# Side-chain substitutions in a minibinder against a DUF1854 protein

The target was a DUF1854 domain-containing protein from Planctomycetota.

Target sequence: MTQATNGSTGLSLAKVPNVRSENGAWLFELSLDAWGHVQLVDAAGVTYSNINIIPLFPLTAPERGISILDQEFEELLCIDSLSELSEQASGLLKQELKLREFIPVIQRVISVSGKTEPCEWLVETNHGVTSFVLNAEEDVHRVSNQAVNILDANGMRFRVEDLSALDRRSRAFIEWYV

Starting minibinder: PSEEERKRIRFEYFVKDLEYFLKMINSPEANELLEKIRKNPTKETAKEVLEEVVEKIPIKPYEALFQKLQLALQR

Co-folded model of the target and the binder:
């Protein structure tokens, strides 16, 4: 009796976009309009304006599960990875995802559990106090003279935007690795 | 990979994101929900956890992020 509900009668009433080849490859193009909104053009030439790009796993895997929704938030397609896309579509999507990244910015290092990895860091960020596990020295790397990226054990990303703006103790913890 | 395998892998990524979300909130209520999903990582449990977040946890700073978790579970 519950089998009838597993088929879900909530199927989209929106037009089904023509975005797949017979081989399963994605066939669509992305572009920005004059107002900076993202447009999708499917294989039949149908244009979907003001689309929304939603990383499904923004905390631990932002490039692995991307839902693309129309302006009414009905799903047009969902990819499993950026590697499935053409260079053109992947490049634009990377830019849009970067603008929407969730990367807590470290403002202070409160404590580090020990000197050898794995170790636990307690940090103050622009999104509040949180902790993460650092597995290896290689997961801390400088991205500019003053900026550092940190990848935690779960794939969450943290950023120091300006080492010189940190207090001395916080800077010392990070400069140990870079 | 089969469609079933793709769904299983996608759910594994979802669970990691949900666990991290709850850990980041780091409240007694969130920590209880974190243990609940860790103990029994199923879609049914995940749906219960998300419903309890709405009921029990003030999530205003994370509202957009929580909406993505809700969308991801429906996938």
């Amino acid at each position: 009796m519950t089998q009838a509900t597993n088929g879900s009668t909530g199927l989209s009433l929106a037009k089904v976009p023509n975005v797949r080849s017979e081989n399963g490859a994605w066939l669509f193009e992305l572009s920005l309009d004059a107002w900076g909104h993202v447009q999708l053009v499917d294989a039949a030439g149908v244009t979907y304006s003001n689309i929304n790009i939603i990383p499904l796993f923004p905390l631990t895997a932002p490039e692995r599960g991307i839902s693309i929704l129309d302006q009414e938030f009905e799903e047009l397609l969902c990819i499993d990875s950026l590697s499935e896309l053409s260079e053109q579509a992947s490049g634009l999507l990377k830019q849009e995802l970067k603008l929407r990244e969730f990367i807590p910015v470290i403002q202070r290092v409160i404590s580090v559990s020990g000197k050898t990895e794995p170790c636990e860091w307690l940090v103050e960020t622009n999104h509040g106090v949180t902790s993460f596990v650092l597995n290896a020295e290689e997961d801390v790397h400088r991205v500019s003279n003053q900026a550092v990226n940190i990848l935690d054990a779960n794939g969450m990303r943290f950023r120091v935007e300006d080492l010189s703006a940190l207090d001395r103790r916080s800077r010392a913890f990070i400069e140990w690795y870079v | 990979p089969s469609e079933e395998e793709r769904k299983r892998i996608r759910f594994e990524y979802f669970v990691k994101d949900l666990e991290y979300f709850l850990k980041m909130i780091n409240s007694p209520e969130a920590n209880e929900l974190l243990e609940k999903i860790r103990k029994n990582p199923t879609k049914e449990t995940a749906k219960e956890v998300l419903e309890e977040v709405v009921e029990k946890i003030p999530i205003k700073p994370y509202e957009a992020l929580f909406q993505k978790l809700q969308l991801a579970l429906q996938r």

All structures here were modeled, so every effect on binding is a prediction rather than a measurement.

## R6→K/F14→Y/Y20→N

Each mutant was compared with the template, the best design so far, initially the starting sequence. Binder R6 formed a salt bridge with target D80, F14 touched target F57, and Y20 lay against target L59, T60, N154 and M156 while hydrogen-bonding to D152.

Computed binding went down, and the template was kept. Y14 still touched F57 and N20 hydrogen-bonded to N154, but K6 scarcely reached D80. The lost salt bridge may have contributed.

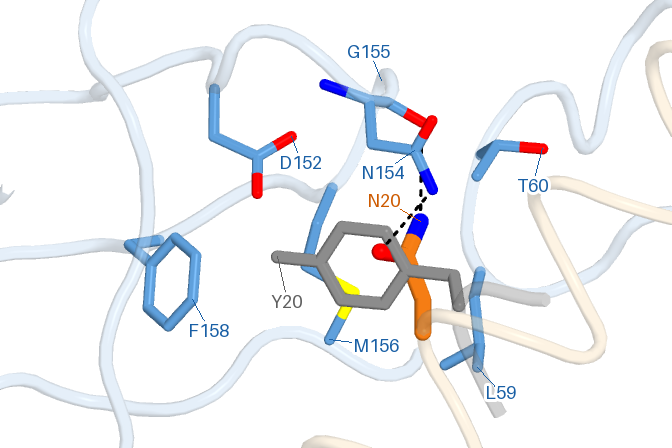
Y20→N near target D152, N154 and M156, with the old side chain gray, the new one orange and target residues blue. Here and below, any dashes link polar atoms that lie close in one sampled model; only those that persist from model to model count as bonds in the text.

## Y13→F/K68→R/R75→Q

Binder Y13 contacted target F57 and A61 and hydrogen-bonded to R64. K68 lay along target I54, P55 and P58, and R75 paired with target E75.

Predicted binding was essentially unchanged, so the template stayed. The binder shifted, losing its salt bridges to target D80 and E75, while F13 gained target L11. New contacts may have offset the losses.

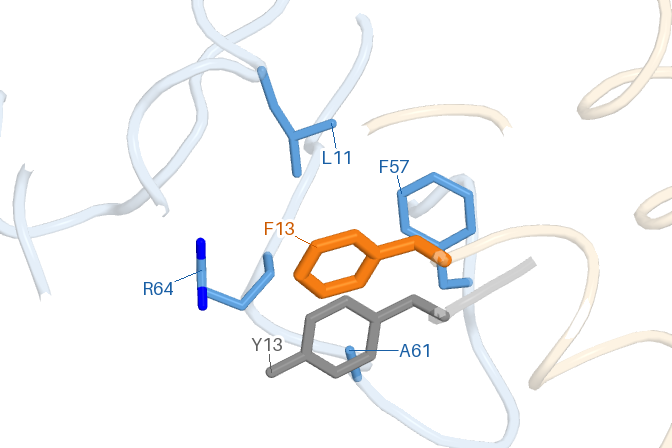
Y13→F among target L11, F57, A61 and R64.

## Y13→L/Y62→F/K68→Y

Binder Y13 hydrogen-bonded to target R64 and loop residue Y62 to the backbone of target H127, while K68 covered target I54, P55 and P58.

The substitutions were predicted to improve binding, and this mutant became the template. L13 retained F57 and A61, F62 rested against H127, and Y68 kept the lysine's partners. An aromatic ring plausibly suited that proline-rich surface, although no substitution was tested alone.

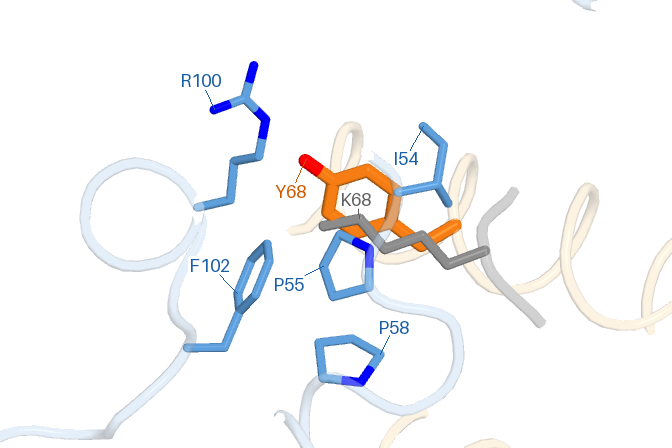
K68→Y beside target I54, P55 and P58.

## Y20→R/K23→R/A72→H

In the first helix, binder Y20 hydrogen-bonded to target D152 and N154, and K23 to the backbone of target S131. In the fourth, A72 touched target L56.

The calculation strongly disfavored this mutant, which was discarded. It gave no reliable binding arrangement, leaving the cause unresolved.

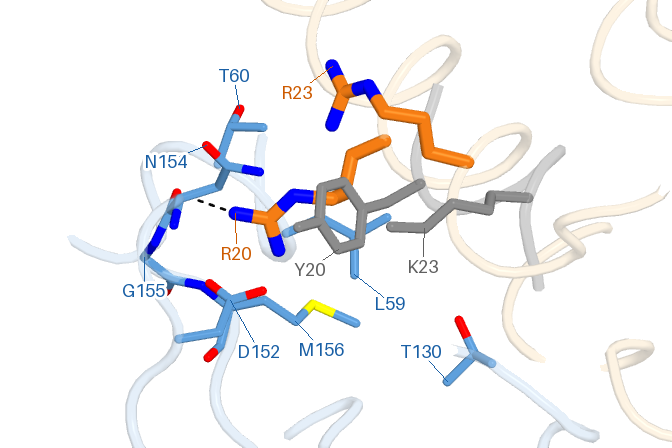
Y20→R and K23→R near target T130, D152 and N154.

## K23→Y

Binder K23, hydrogen-bonded to the backbone of target S131, was replaced on its own.

Computed binding fell sharply, and lysine was retained. Y23 still hydrogen-bonded to S131, while binder M24 lost target L59 and binder L71 lost target I54. A rigid ring may have disturbed the fit, but these small changes hardly explained so large an effect.

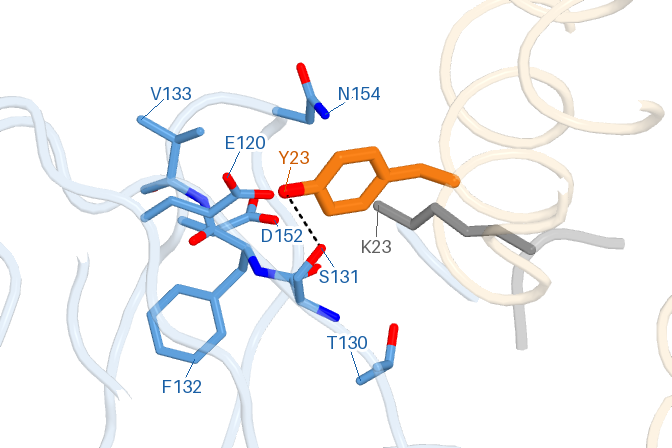
K23→Y near target T130, S131 and F132.

## R6→K/L65→D/A72→L

Binder R6 paired with target D80. In the fourth helix, L65 sat against target P58, L59 and F102, and A72 against target L56.

The predicted effect was strongly negative, and the template stood. No dependable complex emerged. Placing aspartate against nonpolar residues was a likely liability, since burying a charge costs its hydration.

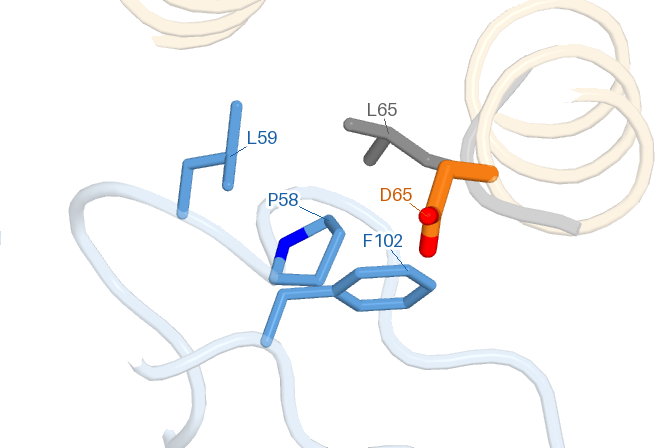
L65→D, superimposed on the template's pose, beside target P58, L59 and F102.

## L13→V/Y20→F/Y68→F

Binder L13 touched target F57 and A61, Y20 hydrogen-bonded to target D152 and N154, and Y68 covered target I54, P55 and P58.

This combination was predicted to weaken binding greatly and was dropped. F68 kept the same partners, but V13 lost A61, and F20, lacking a hydroxyl, made only nonpolar contacts with target L59, M156 and F158. Lost hydrogen bonds and shorter reach could both have mattered.

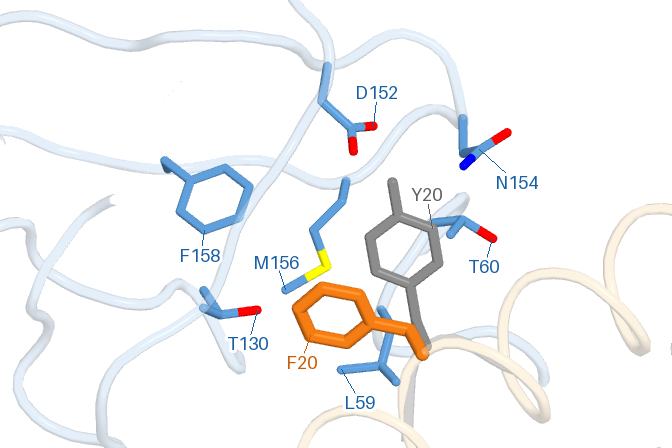
Y20→F among target L59, D152, N154, M156 and F158.

## R10→M/L13→V/L65→F

Binder R10 touched target F57 and C78 and formed a salt bridge with D80. L13 contacted target F57 and A61, and L65 target P58, L59 and F102.

The mutant was disfavored by the calculation and set aside. M10 and V13 kept only F57, and F65 lost L59. Removing the charge pair probably added to the cost of poorer packing.

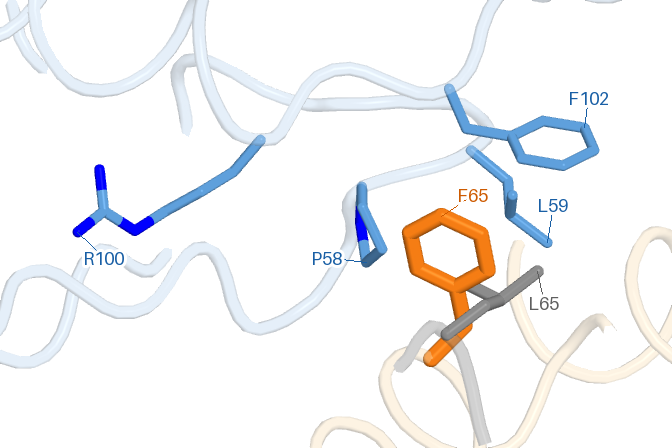
L65→F beside target P58, L59 and F102.

## M24→R/F62→Y/Y68→K

Binder M24 touched target L59, F62 touched target H127, and Y68 lay over target I54, P55 and P58.

Predicted binding was severely impaired, with no credible pose, so the template remained. Y62 and K68 had been tolerated in the starting design, which cast suspicion on the charged R24 beside a nonpolar surface without proving it responsible.

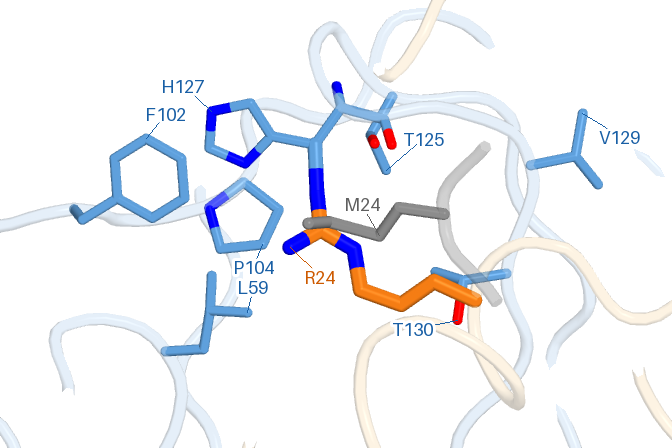
M24→R near target L59, F102, P104 and H127.

## K16→R/L65→Q/L71→F

Binder K16 contacted target T60, L65 contacted target P58, L59 and F102, and L71 touched target I54.

Computed binding declined, and none of the substitutions was kept. F71 reached further, adding target L56 and L69, but Q65 lost P58 and R16 approached the like-charged target R64. Repulsion and a polar group at position 65 may have outweighed the added packing.

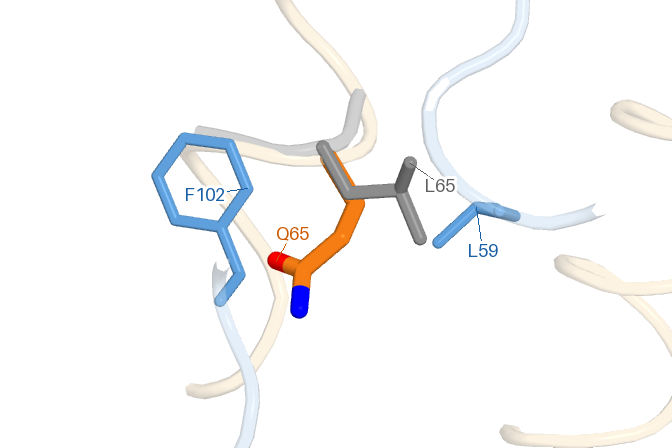
L65→Q near target L59 and F102, with the template superimposed on the mutant's pose.

## L65→E

Only binder L65 changed, at its site against target P58, L59 and F102.

The substitution was predicted to impair binding, so leucine stayed. E65 hydrogen-bonded to target H127 and kept F102, but lost P58 and L59. Together with the aspartate, phenylalanine and glutamine mutants, this suggested that the site preferred a nonpolar side chain of leucine's shape.

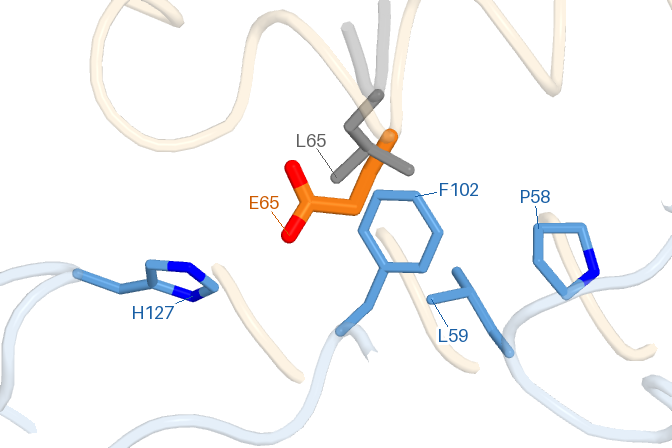
L65→E among target P58, L59, F102 and H127.

## Y20→N

Binder Y20 lay against target T60, N154 and M156 and hydrogen-bonded to D152 and N154.

Computed binding went up, and the mutant became the template. N20 gave up D152 but hydrogen-bonded to target T60 and to both the side chain and backbone of N154. Binder K23 also gained a backbone hydrogen bond to target T130. The compact amide probably allowed a closer fit. Its earlier showing alongside R6→K/F14→Y may have reflected those companions or the different template.

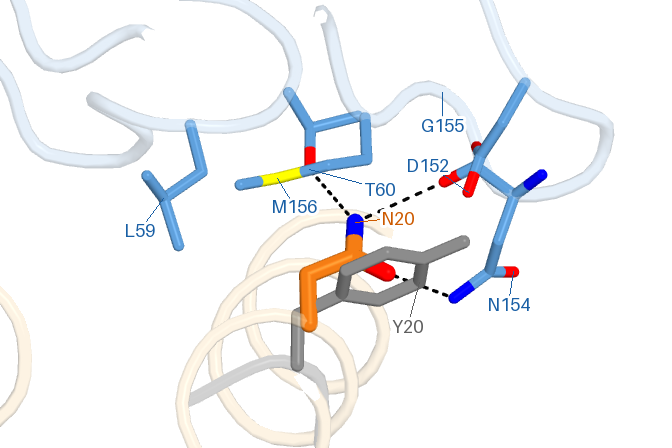
Y20→N near target L59, T60, N154 and M156.

## K16→E/D17→G/N20→D

Binder K16 touched target T60. D17 hydrogen-bonded to the backbone of target L59 and T60 and to the T60 side chain, while N20 bonded to target T60 and N154.

The predicted effect was large and negative, and the mutant, which lacked a trustworthy pose, was rejected. Glycine removed the carboxylate that gripped the target loop and may have destabilized the helix, though the new neighboring charges could also have contributed.

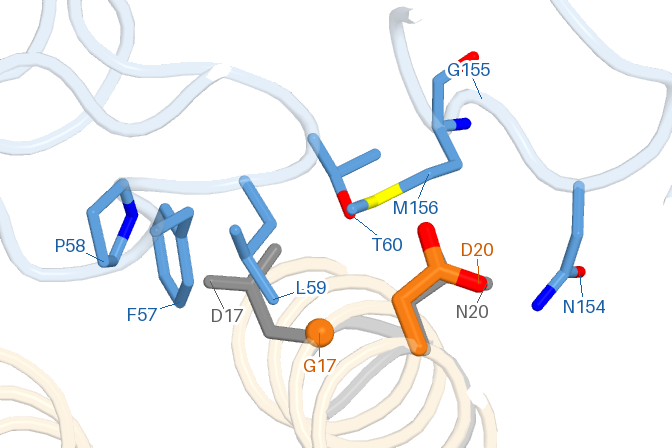
D17→G and N20→D, superimposed on the template's pose, near target L59, T60 and N154.

## R6→Q/L13→K/L71→E

Binder R6 paired with target D80, L13 touched target F57 and A61, and L71 touched target I54.

These substitutions were predicted to weaken binding and were not retained. Q6 moved to target G10, L11 and L13, while K13 and E71 remained against F57 and I54. Binder R10 and F14 both lost F57. A missing salt bridge and charges on nonpolar surfaces were plausible causes.

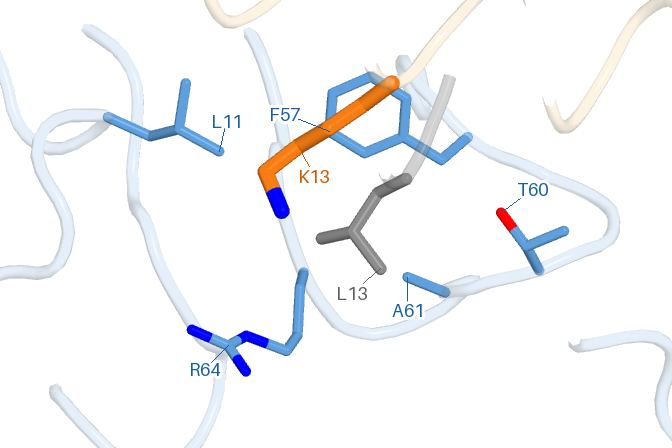
L13→K near target F57, A61 and R64.

## P61→K/L69→F/L71→W

Binder P61, in a loop, and L69, in the fourth helix, had no consistent target partners. L71 touched only target I54.

The calculation favored this mutant, making it the template. W71 spread across target I54, S67, L69 and E75 and hydrogen-bonded to S67. K61 reached target H127, F69 grazed target L59, and N20 lost its bonds to the T60 and N154 side chains. The indole, offering both a broad face and a hydrogen-bond donor, was a likely contributor but was not tested alone.

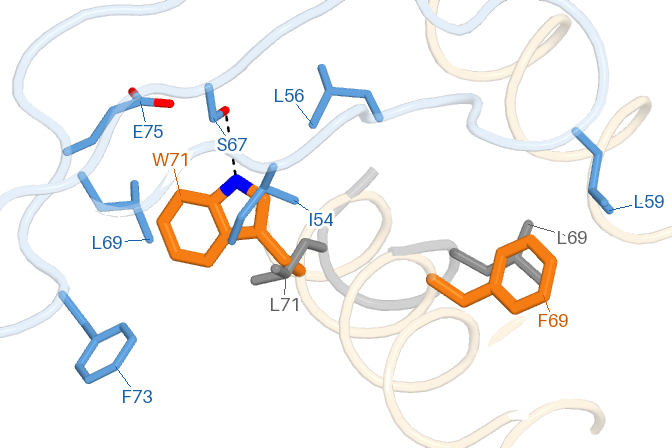
L71→W and L69→F near target I54, L59, S67, L69 and E75.

## L13→E

Binder L13, which now touched just target F57, was the sole position changed.

Computed binding dropped steeply, and leucine was kept. No convincing complex was obtained. A carboxylate probably suited the face of F57 poorly, consistent with the tolerance of tyrosine, phenylalanine and leucine here.

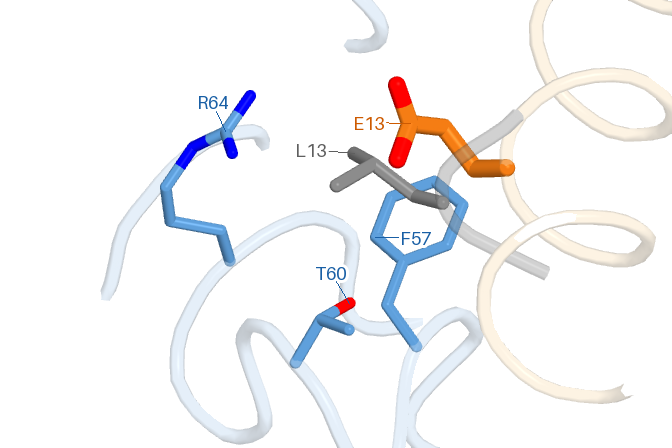
L13→E near target F57, T60 and R64.

## F14→M/F62→R/Y68→H

Binder F14 touched target F57, F62 contacted target F102 and H127, and Y68 covered target I54, P55, P58 and R100.

The mutant was predicted to impair binding greatly, leaving the template in place. M14 kept F57, R62 traded its packing for a hydrogen bond to the H127 backbone, and H68 exchanged R100 for F102. Binder M24 also lost target P104 and M156. Reduced nonpolar coverage was a possible cause.

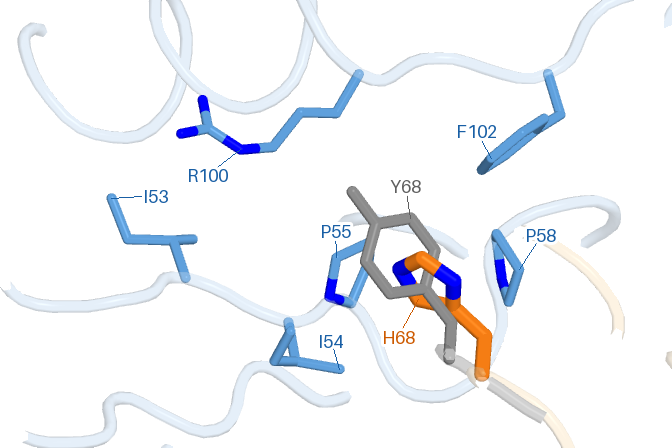
Y68→H beside target I54, P55, P58, R100 and F102.

## F14→Y/N20→Y/K61→N

Binder F14 touched target F57, N20 hydrogen-bonded to the backbone of target N154, and K61 rested against target H127.

The calculation heavily disfavored the combination, and it was dropped. Y14 kept F57 and Y20 regained its bonds to D152 and N154, but N61 lost H127. Binder K23 lost its bond to target T130, and M24 lost target P104 and H127. The bulkier Y20 may have displaced this end of the helix.

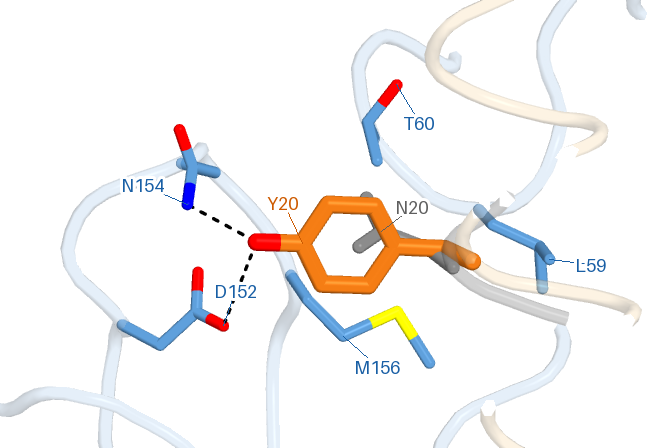
N20→Y near target T60, D152, N154 and M156.

## What the predictions favored

The best design carried Y13→L/Y20→N/P61→K/Y62→F/K68→Y/L69→F/L71→W. It was predicted to bind far more strongly than the starting design, with a confidently modeled interface.

Final sequence: PSEEERKRIRFELFVKDLENFLKMINSPEANELLEKIRKNPTKETAKEVLEEVVEKIPIKKFEALFQYFQWALQR

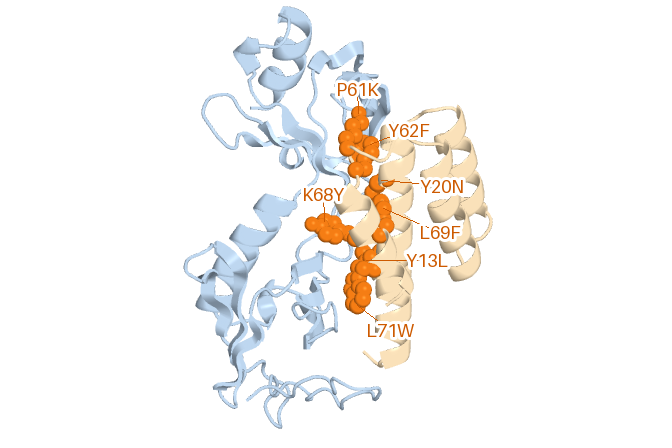
The final complex, with the target pale blue, the binder pale orange and the substituted side chains as orange spheres.

The predictions favored nonpolar coverage of the target stretch from I54 to L59 and of nearby F102. Binder L13 and F14 met F57, L65 fitted against P58, L59 and F102, and Y68 covered I54, P55 and P58. W71 extended this surface toward target S67, while M24 and F62 lay against target F102 and H127. Only at positions 13 and 65 was the preference for leucine over glutamate isolated.

Polar contacts surrounded this surface. Binder R6 and R10 paired with target D80, R75 with target E75, and D17 held the backbone of target L59 and T60. The calculation preferred asparagine to tyrosine at binder position 20, beside target N154, and lysine to tyrosine at 23, beside target S131.

The predictions argued against acidic residues at binder positions 13 and 65 and against tyrosine at 23. Less certainly, because other substitutions accompanied them, they discouraged replacing R6, R10 or D17, shortening L13 to valine, and placing a charge at 24.